Engineer: An arginine lies on a strand of our target, a DUF2442 domain-containing protein from Acetobacteraceae, with aromatic and acidic residues nearby. The binder is an antibody Fv.

The target sequence is: MIEEQRITGAHMAPGYRLHLTFADGAQGVVDLAPLVARGKVYRAIEAAPGAFRLVFDGTAIEWPDGAGDVVDFCADALRMQMVPARAAAE

The starting design is: VH: EVQLVESGGGLVQPGGSLRLSCAASGFTFSYSLMHWVRQAPGKGLEWIGEIFPPLDKSNVHEKFKDRFTISVDKAKNSAYLQMNSLRAEDTAVYYCTRVLFGQTPAPDFDVWGQGTLVTVSS VL: DIQLTQSPSSLSASVGDRVTITCRASESVLRHPFYRLQWYQQKPGKAPKLLIYAGSKLQSGVPSRFSGSGSGTDFTLTISSLQPEDFATYYCQQYLKPRTFGQGTKLEIK

The two are predicted to dock like this:
Amino acid sequence: MIEEQRITGAHMAPGYRLHLTFADGAQGVVDLAPLVARGKVYRAIEAAPGAFRLVFDGTAIEWPDGAGDVVDFCADALRMQMVPARAAAE
Amino acid sequence: EVQLVESGGGLVQPGGSLRLSCAASGFTFSYSLMHWVRQAPGKGLEWIGEIFPPLDKSNVHEKFKDRFTISVDKAKNSAYLQMNSLRAEDTAVYYCTRVLFGQTPAPDFDVWGQGTLVTVSS
Amino acid sequence: DIQLTQSPSSLSASVGDRVTITCRASESVLRHPFYRLQWYQQKPGKAPKLLIYAGSKLQSGVPSRFSGSGSGTDFTLTISSLQPEDFATYYCQQYLKPRTFGQGTKLEIK
Repeated sequence: MIEEQRITGAHMAPGYRLHLTFADGAQGVVDLAPLVARGKVYRAIEAAPGAFRLVFDGTAIEWPDGAGDVVDFCADALRMQMVPARAAAE
Repeated sequence: EVQLVESGGGLVQPGGSLRLSCAASGFTFSYSLMHWVRQAPGKGLEWIGEIFPPLDKSNVHEKFKDRFTISVDKAKNSAYLQMNSLRAEDTAVYYCTRVLFGQTPAPDFDVWGQGTLVTVSS
Repeated sequence: DIQLTQSPSSLSASVGDRVTITCRASESVLRHPFYRLQWYQQKPGKAPKLLIYAGSKLQSGVPSRFSGSGSGTDFTLTISSLQPEDFATYYCQQYLKPRTFGQGTKLEIK
């Protein structure tokens, strides 16, 4: 069964380590620290790391950028970038 | 319970100034964008601008940016709209609303205040 | 700014009717993969109430007779069987760029 990537759980751990759980049970970590270190729009993530939301049934995650837009990431892209933590468990 | 309460509306002469307040409760203020929207009598809705409290950074529509400013007091969970050089066409009900971020997803502008009337008349 | 044009500007209908209202954007409101378009209901003297978000998704607590559809620049709000409490003004709104609203569609009892 093929399913569009959907994030069902997310939390920001110290060091801008974004922990993700996907609808198929896959889990992993995306390291956002390099982006935060660039500043600019990513300063919004530094200012309020937990101020994200899952949108469109978990197919994207976004933070406000403070300039009238968002900093967002597609769930598909995050799935490809993450370092797997565990296989889906039952 | 989530609440937004506008206040500070009233009668003002053309060229005058007025500061509107929006008191927020029932949600994490620092995880939200606070927005101002107005509606002239018998007319549609018009977006004025927004502020993101953690950055203390506002984004006001170009139409208003030379006369209106948006600010916050994080300690009071409040946003403000400072309106200067008021004109008759600024007569409207002014609403605050929110874009909530953080744990539970919510659509934009899911909760509105009840509005405060500003009348600009000589 | 993205202009939103609603059609019709006003409309008379009877309880039980199927009603459609359209919203046309001056440019696409897609930020891949999602449309940045919402629908609101407003009754006189009241704040707007969110009905539909992301072009087609029903807000919690909104009756299922409301639906949204469309893509790109053309969007439709449908009320499948009009109820007495549905007589109101309806607005579309985009949030891809500085937020703009359609001019409104007033739905009146026939």

How should I read the results?

Analyst: Every structure and every effect on binding is computed, not measured. H: and L: mark the binder's heavy and light chains, each numbered sequentially, and unprefixed residues are the target's. That arginine, Arg53, starts in a salt bridge with H:Asp108. Each step is compared with the reference, the best design so far.

Engineer: What does H:Pro54 to Leu do in CDR-H2?

Analyst: The proline rests against Ala47 and Ala48. With leucine, predicted binding is reduced. Only the Ala48 contact remains, and neighbouring H:Leu55 loses Ala44, so the compact ring may fit this helix end better.

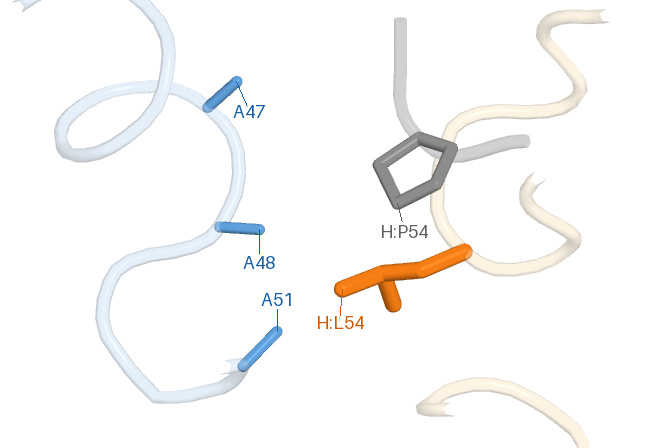
H:Pro54 to Leu beside Ala47, Ala48 and Ala51, with the old side chain gray, the new one orange and target residues blue. The close-ups each come from a single predicted structure, whose polar contacts are dashed; the text goes by what most predictions agree on, which may be fewer bonds.

Engineer: And next door, H:Pro53 to Ile?

Analyst: This proline has no stable contact with the target. The mutation is disfavored by the calculation. Isoleucine makes none either, so the cost may lie in loop shape, which proline constrains.

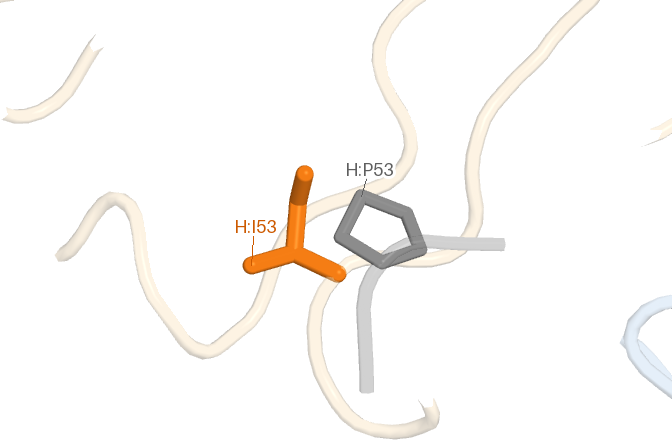
H:Pro53 to Ile, with no target residue near enough to draw.

Engineer: How about H:Phe101 to Val with L:Phe34 to Ser?

Analyst: H:Phe101, in CDR-H3, lies against Ala51, Phe52, Arg53, Glu62, Trp63 and Pro64, while L:Phe34, in CDR-L1, meets Phe56. Predicted binding is essentially unchanged, and the reference stays. Valine keeps only Ala51 and Phe52, and serine still touches Phe56. New hydrogen bonds from H:Asn59 and L:Arg31 to the target backbone may offset the lost packing.

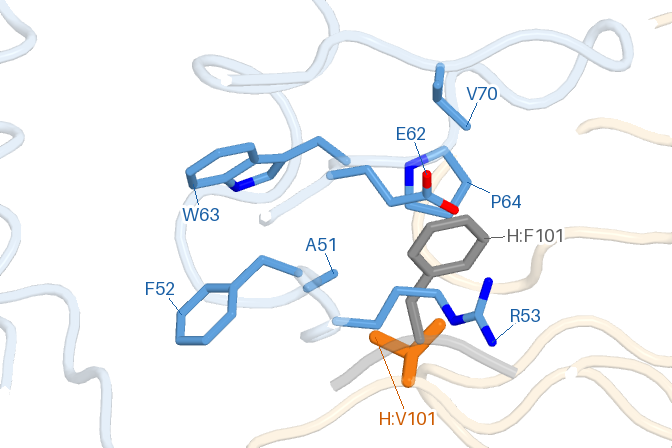
H:Phe101 to Val, with Ala51, Phe52, Arg53, Glu62, Trp63 and Pro64.

Engineer: What about H:Phe52 to Trp with L:Pro33 to Val?

Analyst: H:Phe52 sits against Pro64 and Gly66, and L:Pro33 has no lasting target contact. This design is a better predicted binder and becomes the reference, carrying both mutations forward. Tryptophan adds Ala51, plausibly because its broader ring spans these small residues. Valine makes no stable contact, but nearby L:Arg31 and L:His32 gain hydrogen bonds to the Val70 backbone and Asp72. This step alone cannot divide the credit.

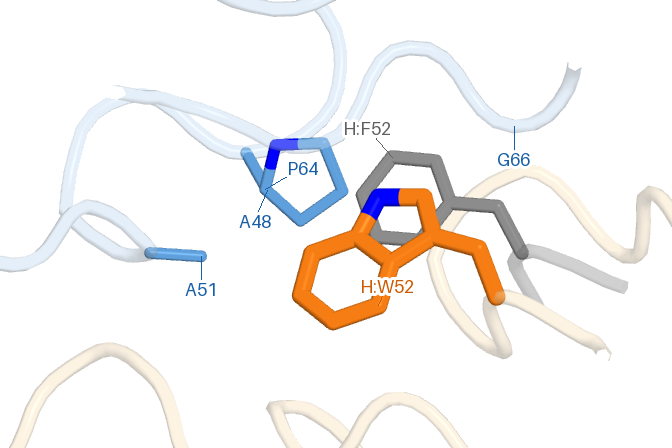
H:Phe52 to Trp, with Ala48, Ala51, Pro64 and Gly66.

Engineer: Suppose we take H:Trp52 back to Phe and keep L:Val33.

Analyst: The tryptophan covers Ala51, Pro64 and Gly66. Reverting it gives a poorer predicted binder. Phenylalanine holds Pro64 and reaches Ala48 but loses Ala51 and Gly66, suggesting that the larger ring itself contributes.

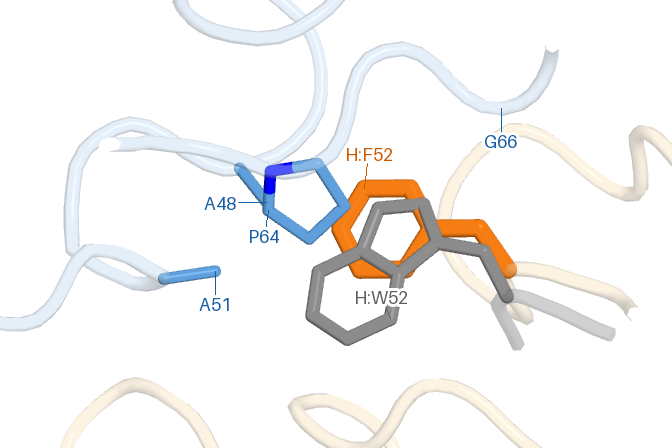
H:Trp52 to Phe, with Ala48, Ala51, Pro64 and Gly66.

Engineer: What happens with L:Pro98 to Arg in CDR-L3?

Analyst: The proline makes no sustained contact with the target. The calculation favors the mutation, which joins the reference. The arginine forms a backbone-to-backbone hydrogen bond with Gly68, and L:Lys57 gains a salt bridge to Asp57. Proline lacks a backbone NH and restricts the chain, so its removal may matter more than the added charge.

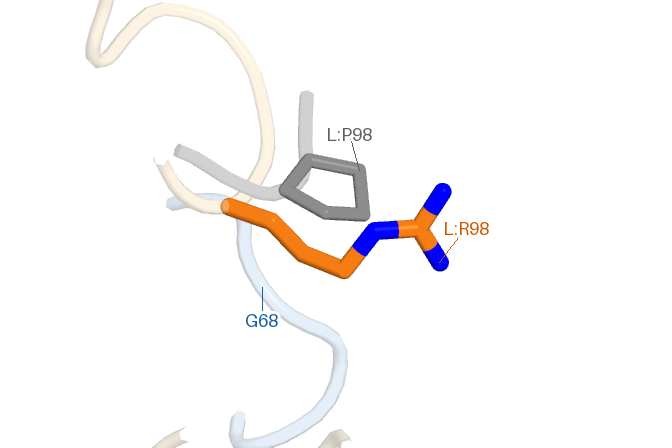
L:Pro98 to Arg beside Gly68.

Engineer: And H:Val99 to Arg together with L:Phe34 to Val?

Analyst: H:Val99 only grazes Arg53, while L:Phe34 now contacts Phe56 and Thr59. Predicted binding is reduced. The new arginine puts positive charge near Arg53, the new valine loses Thr59, and L:Arg36 loses its salt bridge to Asp72. Repulsion and thinner packing are both plausible causes.

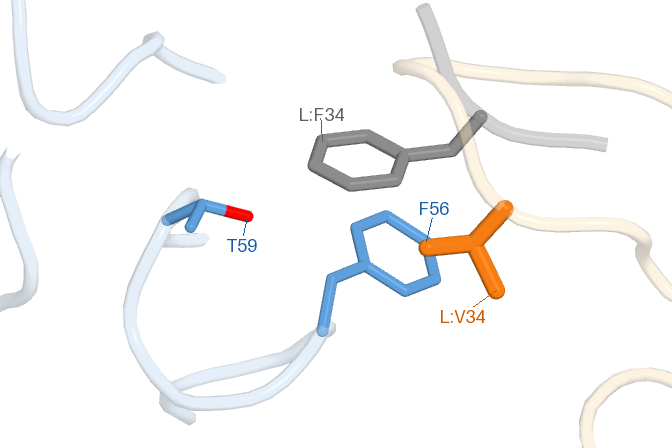
L:Phe34 to Val, with Phe56 and Thr59.

Engineer: What of H:Tyr31 to Asn with H:Trp52 to Phe?

Analyst: The CDR-H1 tyrosine lies over Gly50 and Ala51, and in this reference the tryptophan touches Ala51 and Pro64. The pair is disfavored by the calculation. Asparagine loses Gly50, while phenylalanine keeps the tryptophan's partners. Smaller side chains may cover this patch less well, but the tyrosine's share is not isolated.

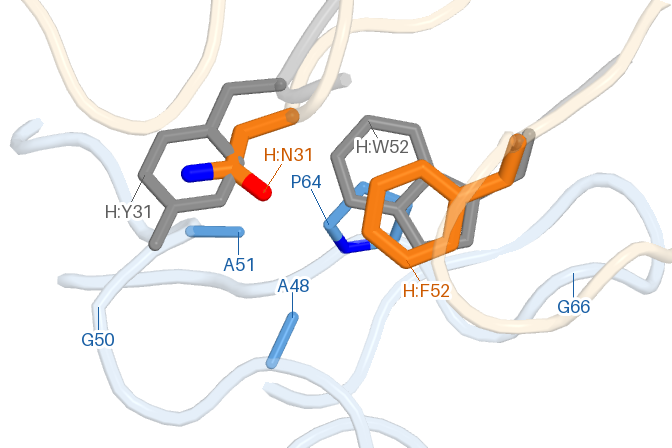
H:Trp52 to Phe and H:Tyr31 to Asn, with Gly50, Ala51, Pro64 and Gly66.

Engineer: And pairing H:Trp52 to Phe with H:Phe101 to Leu?

Analyst: Both original rings touch Ala51 and Pro64, and H:Phe101 also meets Phe52, Arg53 and Glu62. The result is a much poorer predicted binder. The new phenylalanine adds Gly66, but leucine loses Glu62, and H:Tyr31 comes away from Gly50 and Ala51. Shrinking both rings may loosen the whole patch.

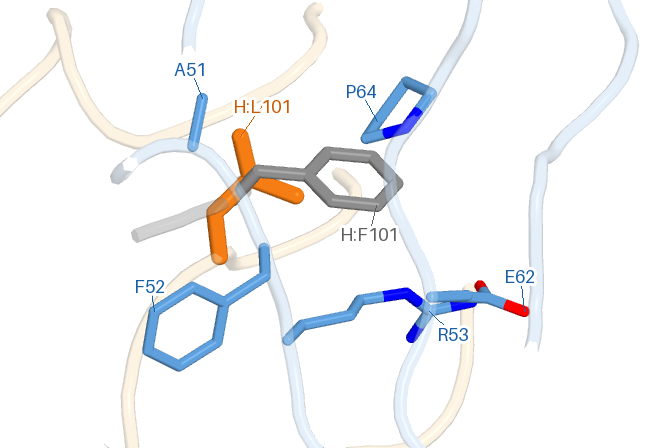
H:Phe101 to Leu, with Ala51, Phe52, Arg53, Glu62 and Pro64.

Engineer: What if H:Phe101 to Leu comes with H:Gln103 to Asp?

Analyst: H:Phe101 has the same partners, and the glutamine just brushes Ala10, His11 and Phe52. Predicted binding is greatly reduced. Leucine loses Phe52 and Glu62, while aspartate stays marginal and forms no salt bridge. The leucine shared with the previous step is a suspect, though neither step isolates it.

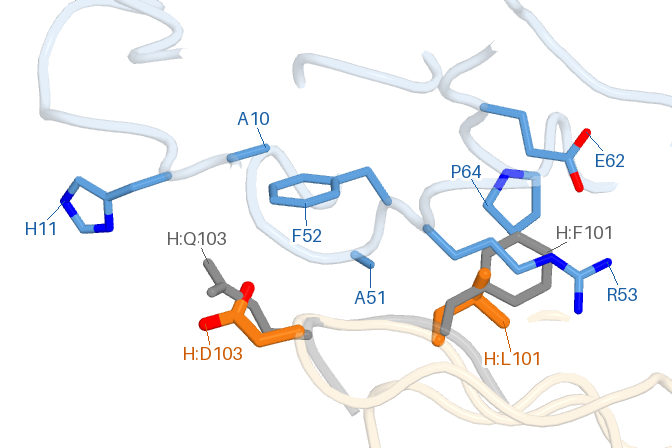
H:Phe101 to Leu and H:Gln103 to Asp, with Ala10, His11, Phe52, Arg53 and Glu62.

Engineer: How does H:Trp52 to Phe fare alone, now that L:Arg98 is present?

Analyst: Starting from tryptophan on Ala51 and Pro64, the swap again yields a poorer predicted binder. Phenylalanine keeps only Pro64. H:Leu33 moves in against that proline, as in every reversion here, but apparently cannot replace the larger ring.

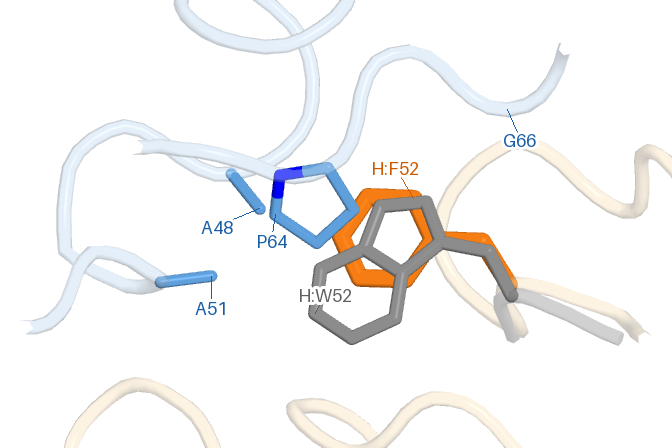
H:Trp52 to Phe, shown with Ala48, Ala51, Pro64 and Gly66.

Engineer: What about H:Gly102 to Ile with H:Gln103 to Trp?

Analyst: The glycine hydrogen-bonds to Phe52, backbone to backbone, and the glutamine has only its glancing contacts. The calculation disfavors this pair. Isoleucine preserves the bond, and tryptophan adds its own backbone bond to Phe52 while resting against Gly9 and Phe52. The salt bridge from L:Lys57 to Asp57 disappears, however. The bulk may strain the loop or shift the Fv, as the local contacts do not explain the decline.

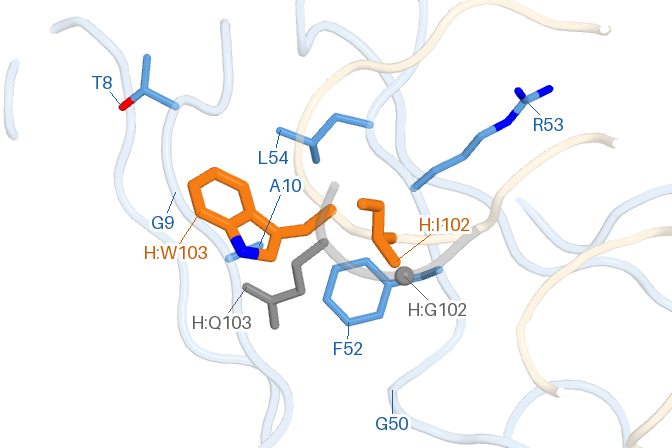
H:Gln103 to Trp and H:Gly102 to Ile, with Gly9, Ala10, Phe52 and Arg53.

Engineer: And H:Phe101 to Leu by itself?

Analyst: The ring spans Ala51, Phe52, Arg53, Glu62 and Pro64. Its replacement is strongly disfavored by the calculation. Leucine loses Glu62, and L:Tyr53 loses its hydrogen bond to Asp57. This mutation could account for much of the drop in both earlier pairs containing it. Yet valine also lost Glu62 and was tolerated, alongside L:Ser34 in the starting design, so shape and context probably matter beyond any one contact.

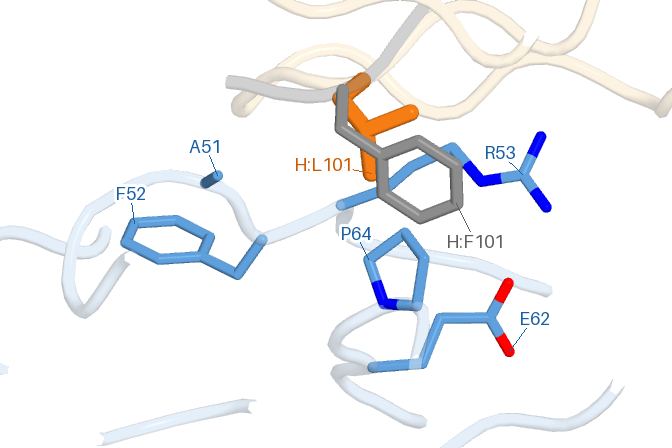
H:Phe101 to Leu, shown with Ala51, Phe52, Arg53, Glu62 and Pro64.

Engineer: What does H:Leu100 to Ser do?

Analyst: The leucine makes only faint contact with Arg53. Predicted binding is about the same, and the reference keeps leucine. Serine is equally peripheral, so this side chain probably contributes little to the interface.

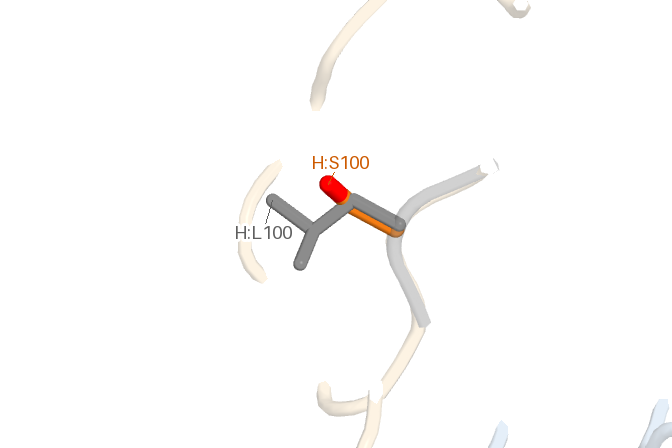
H:Leu100 to Ser, with no target residue close enough to show.

Engineer: And H:Lys57 to His in CDR-H2?

Analyst: The lysine lies against Gly66. Histidine makes the design a poorer predicted binder. It touches Gly66 too, so the contacts offer no explanation. Lysine's flexibility or charge may better suit this acidic loop.

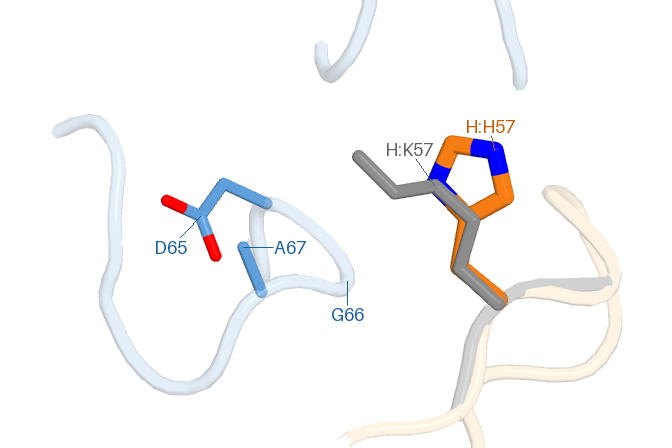
H:Lys57 to His, with Asp65, Gly66 and Ala67.

Engineer: Which design comes out best overall?

Analyst: The one carrying H:Phe52 to Trp, L:Pro33 to Val and L:Pro98 to Arg. It is a much better predicted binder than the start, with a confidently modelled interface.

Its sequence is: VH: EVQLVESGGGLVQPGGSLRLSCAASGFTFSYSLMHWVRQAPGKGLEWIGEIWPPLDKSNVHEKFKDRFTISVDKAKNSAYLQMNSLRAEDTAVYYCTRVLFGQTPAPDFDVWGQGTLVTVSS VL: DIQLTQSPSSLSASVGDRVTITCRASESVLRHVFYRLQWYQQKPGKAPKLLIYAGSKLQSGVPSRFSGSGSGTDFTLTISSLQPEDFATYYCQQYLKRRTFGQGTKLEIK

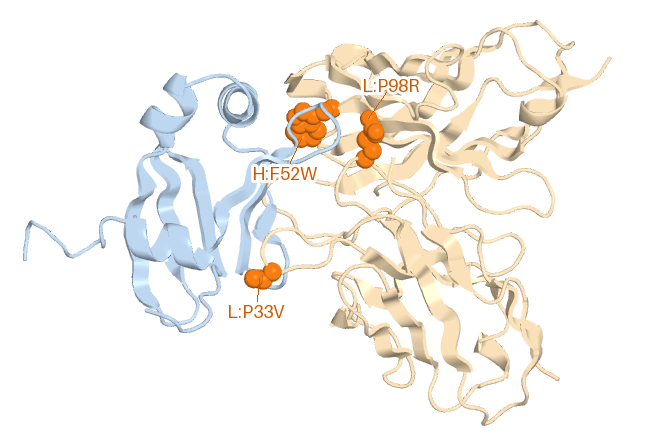
The final complex, with the target pale blue, the binder pale orange and side chains that differ from the start as orange spheres.

Engineer: So what does this target want from a binder?

Analyst: The predictions favor broad aromatic cover over Ala51 and Pro64, from H:Trp52 and H:Phe101, with H:Tyr31 alongside. They favor backbone hydrogen bonds, from H:Gly102 to Phe52 and from a non-proline L:Arg98 to Gly68. In the best model, H:Asp108 pairs with Arg53, L:Phe34 rests on Phe56, and L:Arg31, L:Arg36 and L:Lys57 supply positive charge to the acidic surface formed by Asp57, Glu62, Asp69 and Asp72.

They favor keeping H:Pro53, H:Pro54 and H:Lys57, and avoiding leucine in place of H:Phe101 or phenylalanine in place of H:Trp52. More tentatively, since the evidence comes from paired mutations, they argue against extra positive charge beside Arg53 and bulky replacements for H:Gly102 and H:Gln103.